Target: DUF2383 domain-containing protein from a Deltaproteobacteria bacterium

Target sequence: MTSDECRAYLLRRHDGEVYGESLFGALATGTTDEDRRHKWRVLARLERETKERITAVLDRAGIVIPGSSASVQRGEADARRLSRVPWRDVMEGFRRELERFVTEFERAEALESSGREVGDLLRHITNHERALLEFVTRELEDRSEHSLQPVLALLRNPNVR

Starting nanobody, numbered sequentially along the chain: QVQLVESGGGLVQAGGSLRLSCAASGFLLSVWRMEWYRQAPGKEREGVASINIIGHGTRYADSVKGRFTISRDNAKNTVYLQMNSLKPEDTAVYYCNVDDSPSPFSQYNYWGQGTQVTVSA

Folding the sequences together gives this model.
């Protein structure tokens, strides 16, 4: 990747995390099922922590991060729509898109030849997406009591709610 | 307000070349995935070529590999489809599509109006 391509990629990944934190946070607020609310909160936390890692790298590179109010608003709107969709249908839709995004993130990680800091970040971004794919896979394969394990393994403080 | 405008279509003889353009406004192409689709009369719309944000993730339908090339010019906010060695079966309306989804959990796709390509025998 060129440095312009890498900057554009990281800014887009940051925007995706802003959206995801908003989406999962709003889903958690709107969910009455305690187990599902907890899962949404953990996913929102993963989005926030990856966003913070991207922010730290961009800040050290002197890259200005544009405002994200549109992505926050989209996440909240989509949460209202998805809150009326059955859980399994939500997980099926997510799985299909996660498979595609994992492939793209793996390709980006493989093409990056910059310093160790960016390489480590891209590896974390790929692992984040793989953990989400495993989460939805376990929800669909009747292993829901263990679905959060891969996500919790990536959090800086997995015991904090 | 995202808008996509295709151009560069027309009538060409078999073996000829055309270059399609998809100009975007309301967003920066450098950060999005772009695709070309086509629809021949009486057939379903099919994917032709795609390019992702890193510029190395191009994909082509088997029917066009080696003849078509997708590329982009970020300064002009434009994606191109260079079509060489055209055949009558390439006759279709060609559409560009932008996947403006920053996350696997969202779906923002925009379509252009299409441009007609007609390849005569």
């Amino acid at each position: 990747m060129t440095s312009d391509e890498c900057r554009a990629y990281l800014l887009r990944r940051h925007d995706g995390e802003v959206y995801g934190e908003s989406l999962f946070g709003a889903l958690a607020t709107g969910t009455t099922d305690e187990d599902r609310r907890h899962k949404w909160r953990v996913l929102a936390r993963l989005e926030r922590e990856t966003k913070e890692r991207i922010t730290a790298v961009l800040d050290r590179a002197g890259i200005v991060i544009p405002g994200s109010s549109a992505s926050v608003q989209r996440g909240e709107a989509d949460a209202r729509r998805l809150s009326r969709v059955p859980w399994r249908d939500v997980m099926e839709g997510f799985r299909r898109e996660l498979e595609r995004f994992v492939t793209e993130f793996e390709r980006a990680e493989a093409l990056e030849s910059s310093g160790r800091e960016v390489g480590d970040l891209l590896r974390h971004i790929t692992n984040h997406e793989r953990a989400l794919l495993e989460f939805v896979t376990r929800e669909l394969e009747d292993r829901s009591e263990h679905s959060l394990q891969p996500v919790l393994a990536l959090l800086r403080n997995p015991n904090v709610r | 307000q995202v808008q996509l405008v295709e151009s560069g279509g027309g009538l060409v003889q078999a073996g000829g070349s055309l270059r399609l353009s998809c100009a975007a406004s309301g967003f920066l192409l450098s950060v999005w995935r772009m695709e070309w689709y086509r629809q021949a009369p009486g057939k379903e719309r099919e994917g032709v070529a795609s390019i992702n944000i890193i510029g190395h993730g191009t994909r082509y339908a088997d029917s066009v590999k080696g003849r078509f090339t997708i590329s982009r010019d970020n300064a002009k906010n434009t994606v191109y489809l260079q079509m060489n060695s055209l055949k009558p079966e390439d006759t279709a309306v060609y559409y560009c599509n932008v996947d403006d989804s920053p996350s696997p959990f969202s779906q923002y796709n925009y379509w252009g109006q299409g441009t007609q390509v007609t390849v005569s025998a």

All structures and binding outcomes here come from computation, not measurement.

## Candidate 1

The binder's Ile53, in CDR2, goes to Phe. The isoleucine only grazes target Glu5, Tyr9 and Arg12. The candidate and the reference, here the starting design, are predicted to bind about equally, so the reference stays.

Phe53 rests against target Ala8, while binder Asn52 and Ile54 pick up target Glu104 and Ala108. There seems to be room for a ring, but little reward.

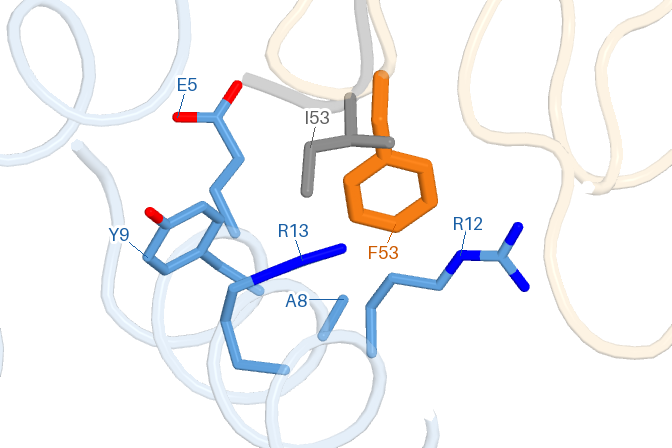
Ile53 to Phe near target Ala8, Tyr9 and Arg12, with the old side chain gray, the new one orange and target residues blue. Each close-up shows one of several predicted models, with close polar atoms joined by dashes; the text goes by what most predictions agree on, which may be fewer bonds.

## Candidate 2

Binder Ser103, a CDR3 residue lying against target Tyr19, goes to Ile. According to the model, this greatly diminishes binding.

No reliable complex emerges. The loop may need a small polar residue here, which a branched hydrophobic one cannot replace.

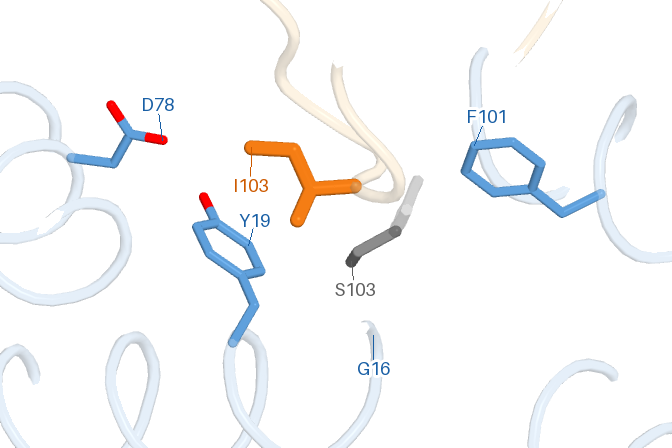
Ser103 to Ile among target Gly16, Tyr19 and Phe101.

## Candidate 3

The binder takes Ile54 to Val and Gly55 to Arg in CDR2, plus Asp99 to Tyr and Asp100 to Gly in CDR3. Ile54 contacts target Met1 and Tyr9, Gly55 skims Glu5, and the aspartates form salt bridges with Arg100 and Arg74, respectively. In the prediction, the set hurts binding badly.

The model cannot place this candidate with confidence. Removing acids that face target arginines is a plausible cause, though the mutations cannot be judged separately.

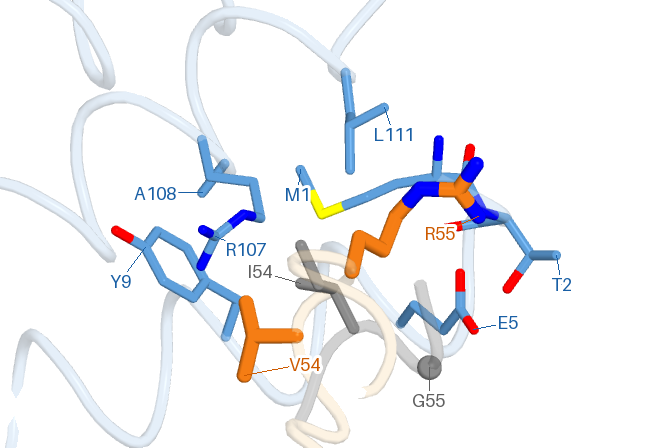
Ile54 to Val and Gly55 to Arg, overlaid on the reference pose near target Met1, Glu5 and Tyr9.

## Candidate 4

The binder mutations are Val31 to His in CDR1, Ile53 to Met, Ile54 to Leu, and Tyr108 to Trp in CDR3. Val31 and Ile53 sit loosely by target Arg12, Ile54 meets Met1 and Tyr9, and Tyr108 leans on Arg74. Together they appear to impair predicted binding.

His31 stays marginal, Met53 settles against target Tyr9 and Arg12, and Leu54 trades Tyr9 for Ala108. Trp108 adds contact with target Tyr19 and a hydrogen bond to Asp78. These mostly richer contacts do not explain the decline.

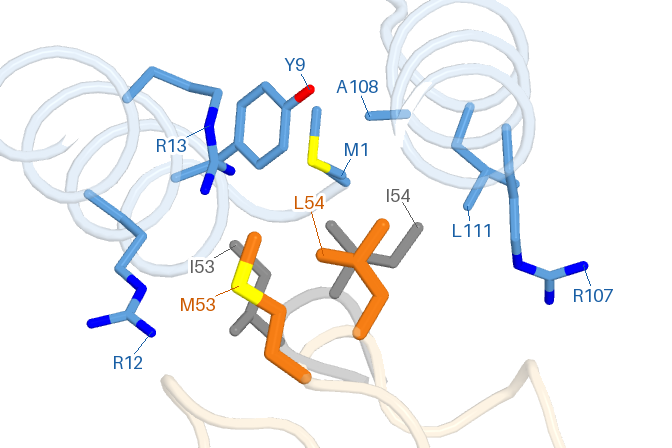
Ile54 to Leu and Ile53 to Met beside target Met1, Tyr9, Arg12 and Ala108.

## Candidate 5

The binder receives Val31 to Trp, Ile53 to Tyr, Ser103 to Met and Tyr108 to His. The first two positions lightly touch target Arg12, Ser103 meets Tyr19, and Tyr108 meets Arg74. Computed affinity sinks far below the reference.

The binding geometry is uncertain. Replacing Ser103 is a suspect, given candidate 2, but the other mutations may contribute.

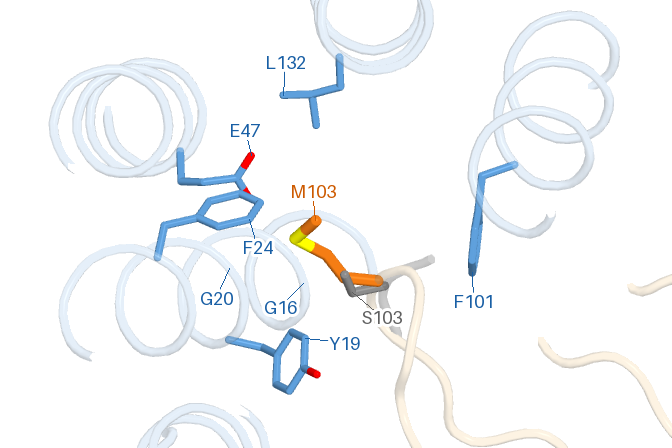
Ser103 to Met among target Tyr19, Phe24, Phe101 and Leu132.

## Candidate 6

This binder combines Ile53 to Leu, Gly55 to Lys, Asp100 to Glu and Ser106 to Asp. Ile53 and Gly55 brush target Glu5, Asp100 pairs with Arg74, and Ser106, in CDR3, touches Tyr19. Following these mutations, it is expected to bind much less tightly.

No dependable pose results. Glutamate keeps the charge at position 100 but alters its reach, and Asp106 might be repelled by target Asp78. Neither effect is isolated.

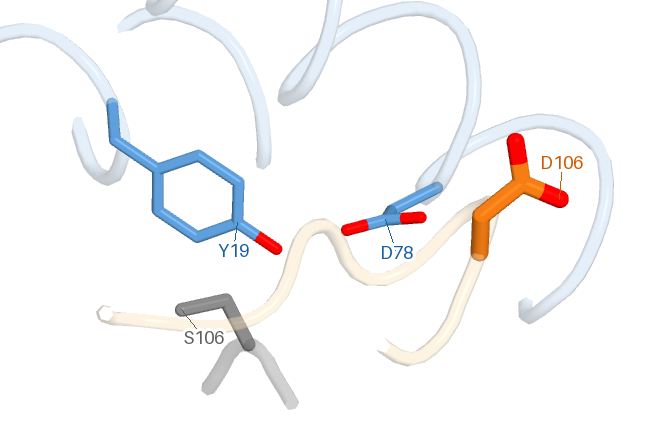
Ser106 to Asp, overlaid on the reference pose beside target Tyr19 and Asp78.

## Candidate 7

Binder Tyr108, which leans on target Arg74, goes to Arg. Compared with the reference, modelled binding is about the same, and the mutation is not kept.

Arg108 still lies against target Arg74 despite their like charges. Arginines can stack their flat ends, which may offset the repulsion.

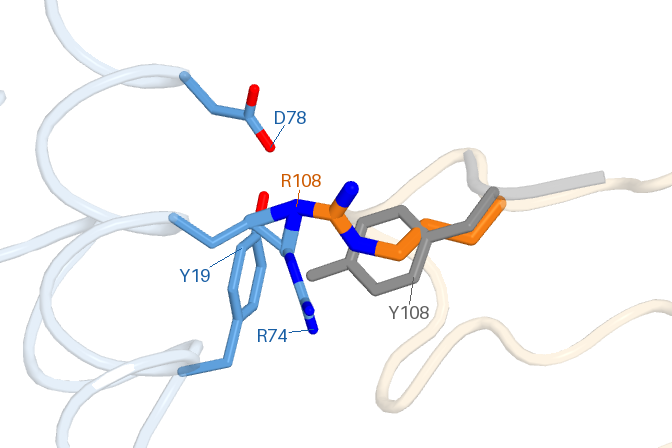
Tyr108 to Arg near target Tyr19, Arg74 and Asp78.

## Candidate 8

Binder Ser101 goes to Ala in CDR3, where its backbone hydrogen-bonds to target Arg12. The model indicates that this likely diminishes binding.

The backbone bond survives and binder Ile54 gains target Ala108, so the contacts offer no explanation. The serine hydroxyl perhaps helps shape the loop.

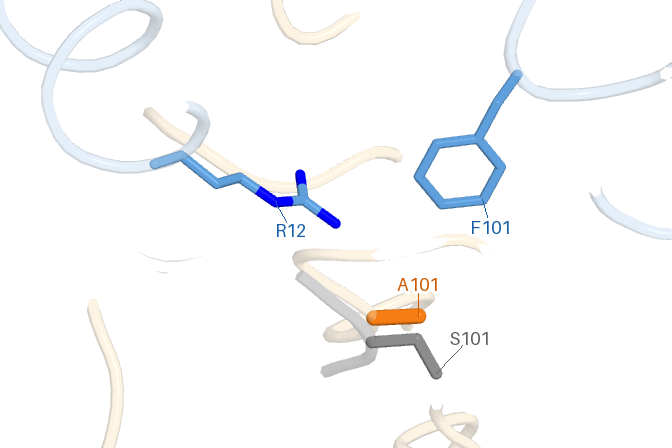
Ser101 to Ala beside target Arg12 and Phe101.

## Candidate 9

The binder carries Ile53 to Phe, Asp99 to Asn, Ser103 to Gly and Tyr108 to Lys. Ile53 grazes target Tyr9, Asp99 pairs with Arg100, Ser103 touches Tyr19, and Tyr108 touches Arg74. The combination seems to hurt predicted binding severely.

No convincing complex forms. Phe53 alone is neutral, which points toward CDR3. If position 103 is responsible, smallness is not enough there, since glycine may leave the loop too flexible.

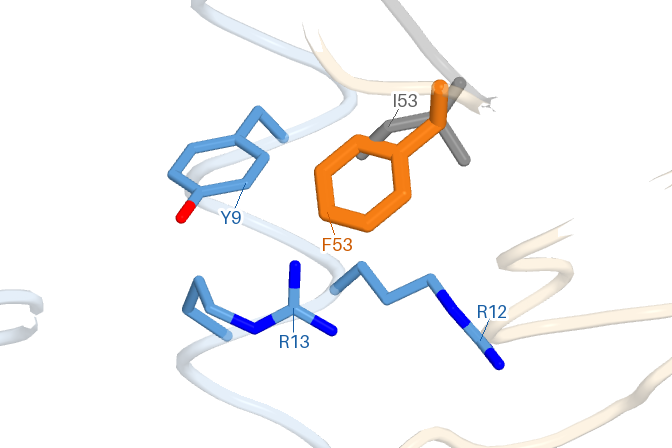
Ile53 to Phe, overlaid on the reference pose by target Tyr9, Arg12 and Arg13.

## Candidate 10

Binder Asp100, the salt-bridge partner of target Arg74, goes to Gln. This appears to impair modelled binding sharply.

The model finds no trustworthy arrangement. Glutamine is both neutral and longer, suggesting that this arginine-flanked site needs aspartate's charge, its short reach, or both.

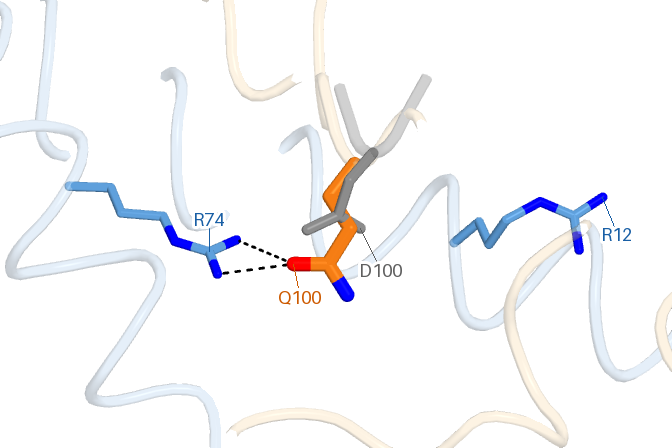
Asp100 to Gln near target Arg12 and Arg74.

## Candidate 11

The binder's CDR3 takes Ser101 to Pro, Pro102 to Leu, Phe105 to Pro and Ser106 to Arg. Ser101 bonds to target Arg12, Pro102 touches Asp15, and Ser106 touches Tyr19. Phe105 bonds to Tyr19 through its backbone and nestles among target Leu23, Phe24, Phe94, Leu98 and Leu132. Predicted affinity falls far below the reference.

The pose is unresolved. Rearranging prolines probably distorts the loop, and Pro105 could hardly fill the hydrophobic pocket.

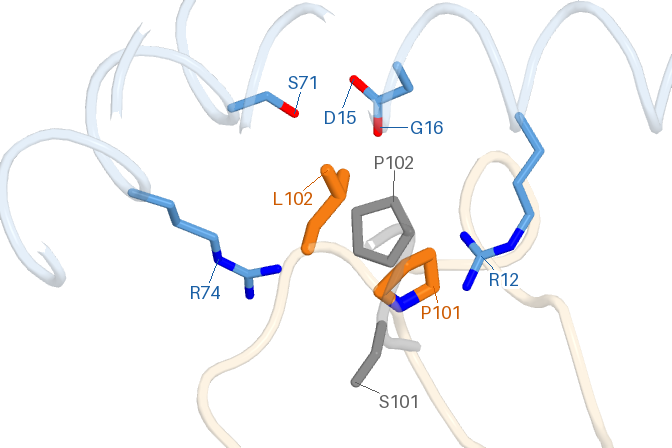
Pro102 to Leu and Ser101 to Pro, overlaid on the reference pose near target Arg12, Asp15 and Arg74.

## Candidate 12

Binder Leu29, a CDR1 residue with no consistent target contact, goes to Tyr. Following this mutation, the binder is expected to bind more tightly, and it becomes the reference.

Tyr29 lies against target Leu11, Arg12, Asp15 and Pro66, and hydrogen-bonds to the Pro66 backbone. A ring with a polar tip likely suits this mixed patch. Binder Leu28 also reaches target Pro66, Trp32 bonds to Glu104, and Ile53 meets Ala8. These gains apparently outweigh losing the binder's Asp99 salt bridge and Ser101 backbone bond.

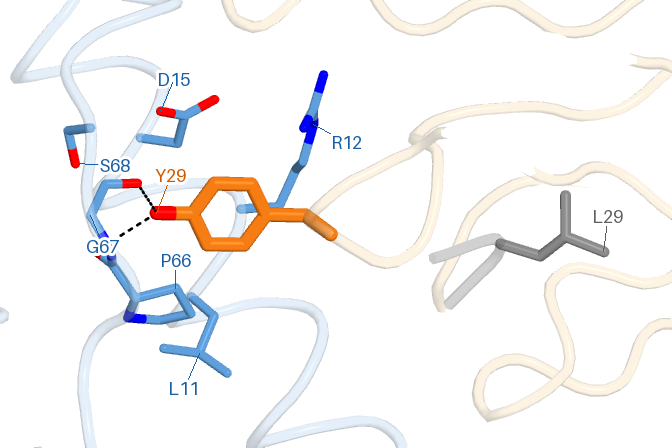
Leu29 to Tyr near target Leu11, Arg12, Asp15 and Pro66, with the old binder overlaid on the new pose.

## Candidate 13

The Tyr29 binder receives Asn52 to Asp, Ile54 to Leu, Phe105 to Met and Ser106 to Gly. Asn52, in CDR2, skims target Glu104, and Ile54 contacts Met1, Tyr9 and Ala108. Phe105 occupies the pocket, with Ser106 against target Tyr19. Against the reference, this candidate is predicted to bind tighter, and all its mutations carry forward.

Asp52 forms a salt bridge with target Arg107, Leu54 adds Glu5, Met105 keeps the pocket contacts, and the Gly106 backbone bonds to Tyr19. Binder His56 gains a hydrogen bond to target Glu5, and the Asp100 and Ser101 backbones bond to Arg74 and Arg12, respectively, though binder Pro102 leaves Asp15. Better charge pairing and a more adaptable loop may both help, but no single mutation can be credited.

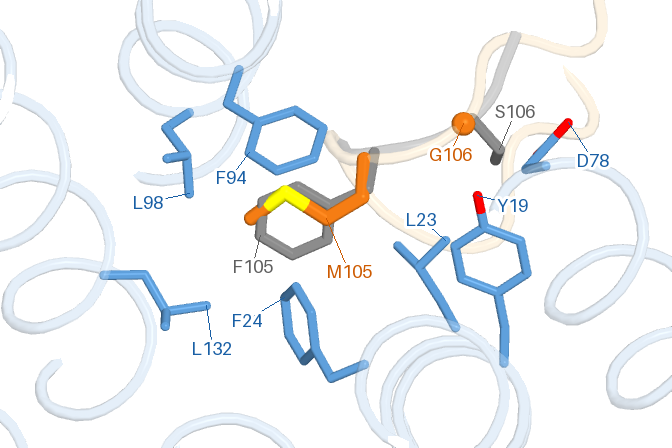
Phe105 to Met and Ser106 to Gly among target Tyr19, Leu23, Phe24, Phe94, Leu98 and Leu132.

## Candidate 14

The binder takes Ser30 to Thr in CDR1, plus Met105 to Pro, Gly106 to Glu and Tyr110 to Gln in CDR3. Ser30 brushes target Ala8 and Arg12, Met105 fills the pocket, Gly106 bonds to Tyr19, and Tyr110 bonds to Arg74. By the model's account, these greatly diminish binding.

No credible pose appears. As in candidate 11, proline at 105 is a suspect, being short and unable to donate a backbone hydrogen bond.

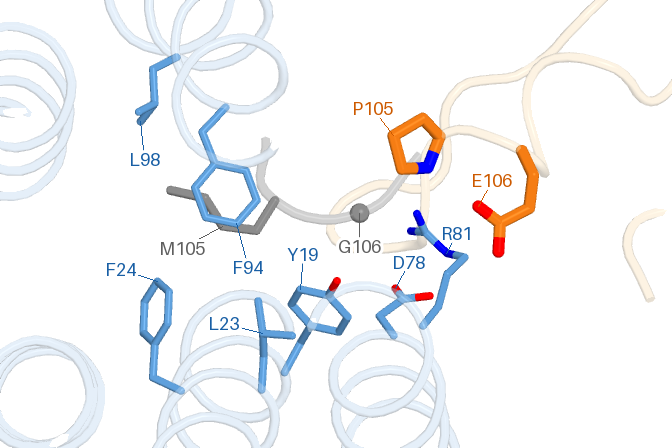
Met105 to Pro and Gly106 to Glu, overlaid on the reference pose near target Tyr19, Phe24 and Asp78.

## Candidate 15

The binder mutations are Tyr29 to Asn, Asp100 to Glu, Met105 to Leu and, in CDR3, Gln107 to Asn. Tyr29 covers target Leu11, Asp15 and Pro66, Asp100 bridges Arg12 and Arg74, Met105 sits in the pocket, and Gln107 touches Glu97. The set seems to hurt computed binding heavily.

The complex cannot be modelled reliably. Losing the Tyr29 ring and lengthening Asp100 are plausible causes, so Leu105 itself remains unjudged.

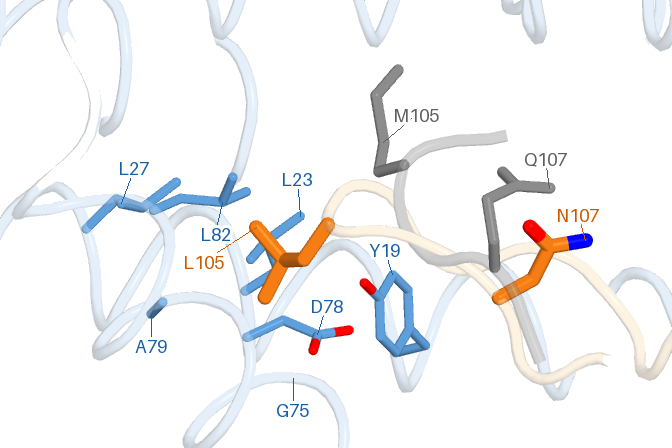
Met105 to Leu and Gln107 to Asn, overlaid on the reference pose near target Tyr19, Leu23 and Asp78.

## The resulting design

Candidate 13 is the best overall, carrying Tyr29, Asp52, Leu54, Met105 and Gly106. It is predicted to bind far better than the start, with moderate confidence in its interface.

Final sequence: QVQLVESGGGLVQAGGSLRLSCAASGFLYSVWRMEWYRQAPGKEREGVASIDILGHGTRYADSVKGRFTISRDNAKNTVYLQMNSLKPEDTAVYYCNVDDSPSPMGQYNYWGQGTQVTVSA

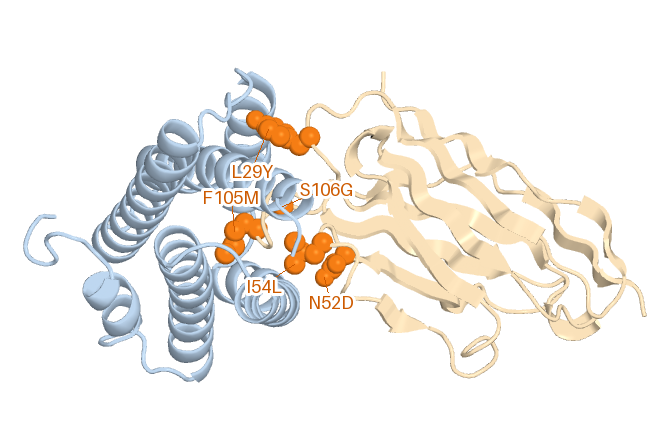
The final complex, with the target pale blue, the binder pale orange and mutated side chains as orange spheres.

## What the target wants

The predictions favor a CDR3 that places a large hydrophobic side chain, Phe or Met, at position 105 in the pocket lined by target Leu23, Phe24, Phe94, Leu98 and Leu132. Beside it, binder Pro104 rests against target Leu98 and Phe101, and the loop's backbone bonds to Tyr19. They also favor serines at binder 101 and 103, a small residue at 106, and Asp100 pairing with target Arg12 and Arg74.

Outside CDR3, Tyr29 against target Leu11 and Pro66 is the only predicted gain traced to one mutation. Binder Trp32 and Arg33 engage target Glu104, while the best combination has Asp52 facing Arg107 and Leu54 against Met1 and Tyr9. Binder positions 53 and 108 tolerate Phe and Arg, respectively, without benefit.

The predictions argue against replacing binder Ser101, Ser103 or Asp100. Proline at 105 and charged residues at 55 or 106 also look unfavorable, though they appear only alongside other mutations.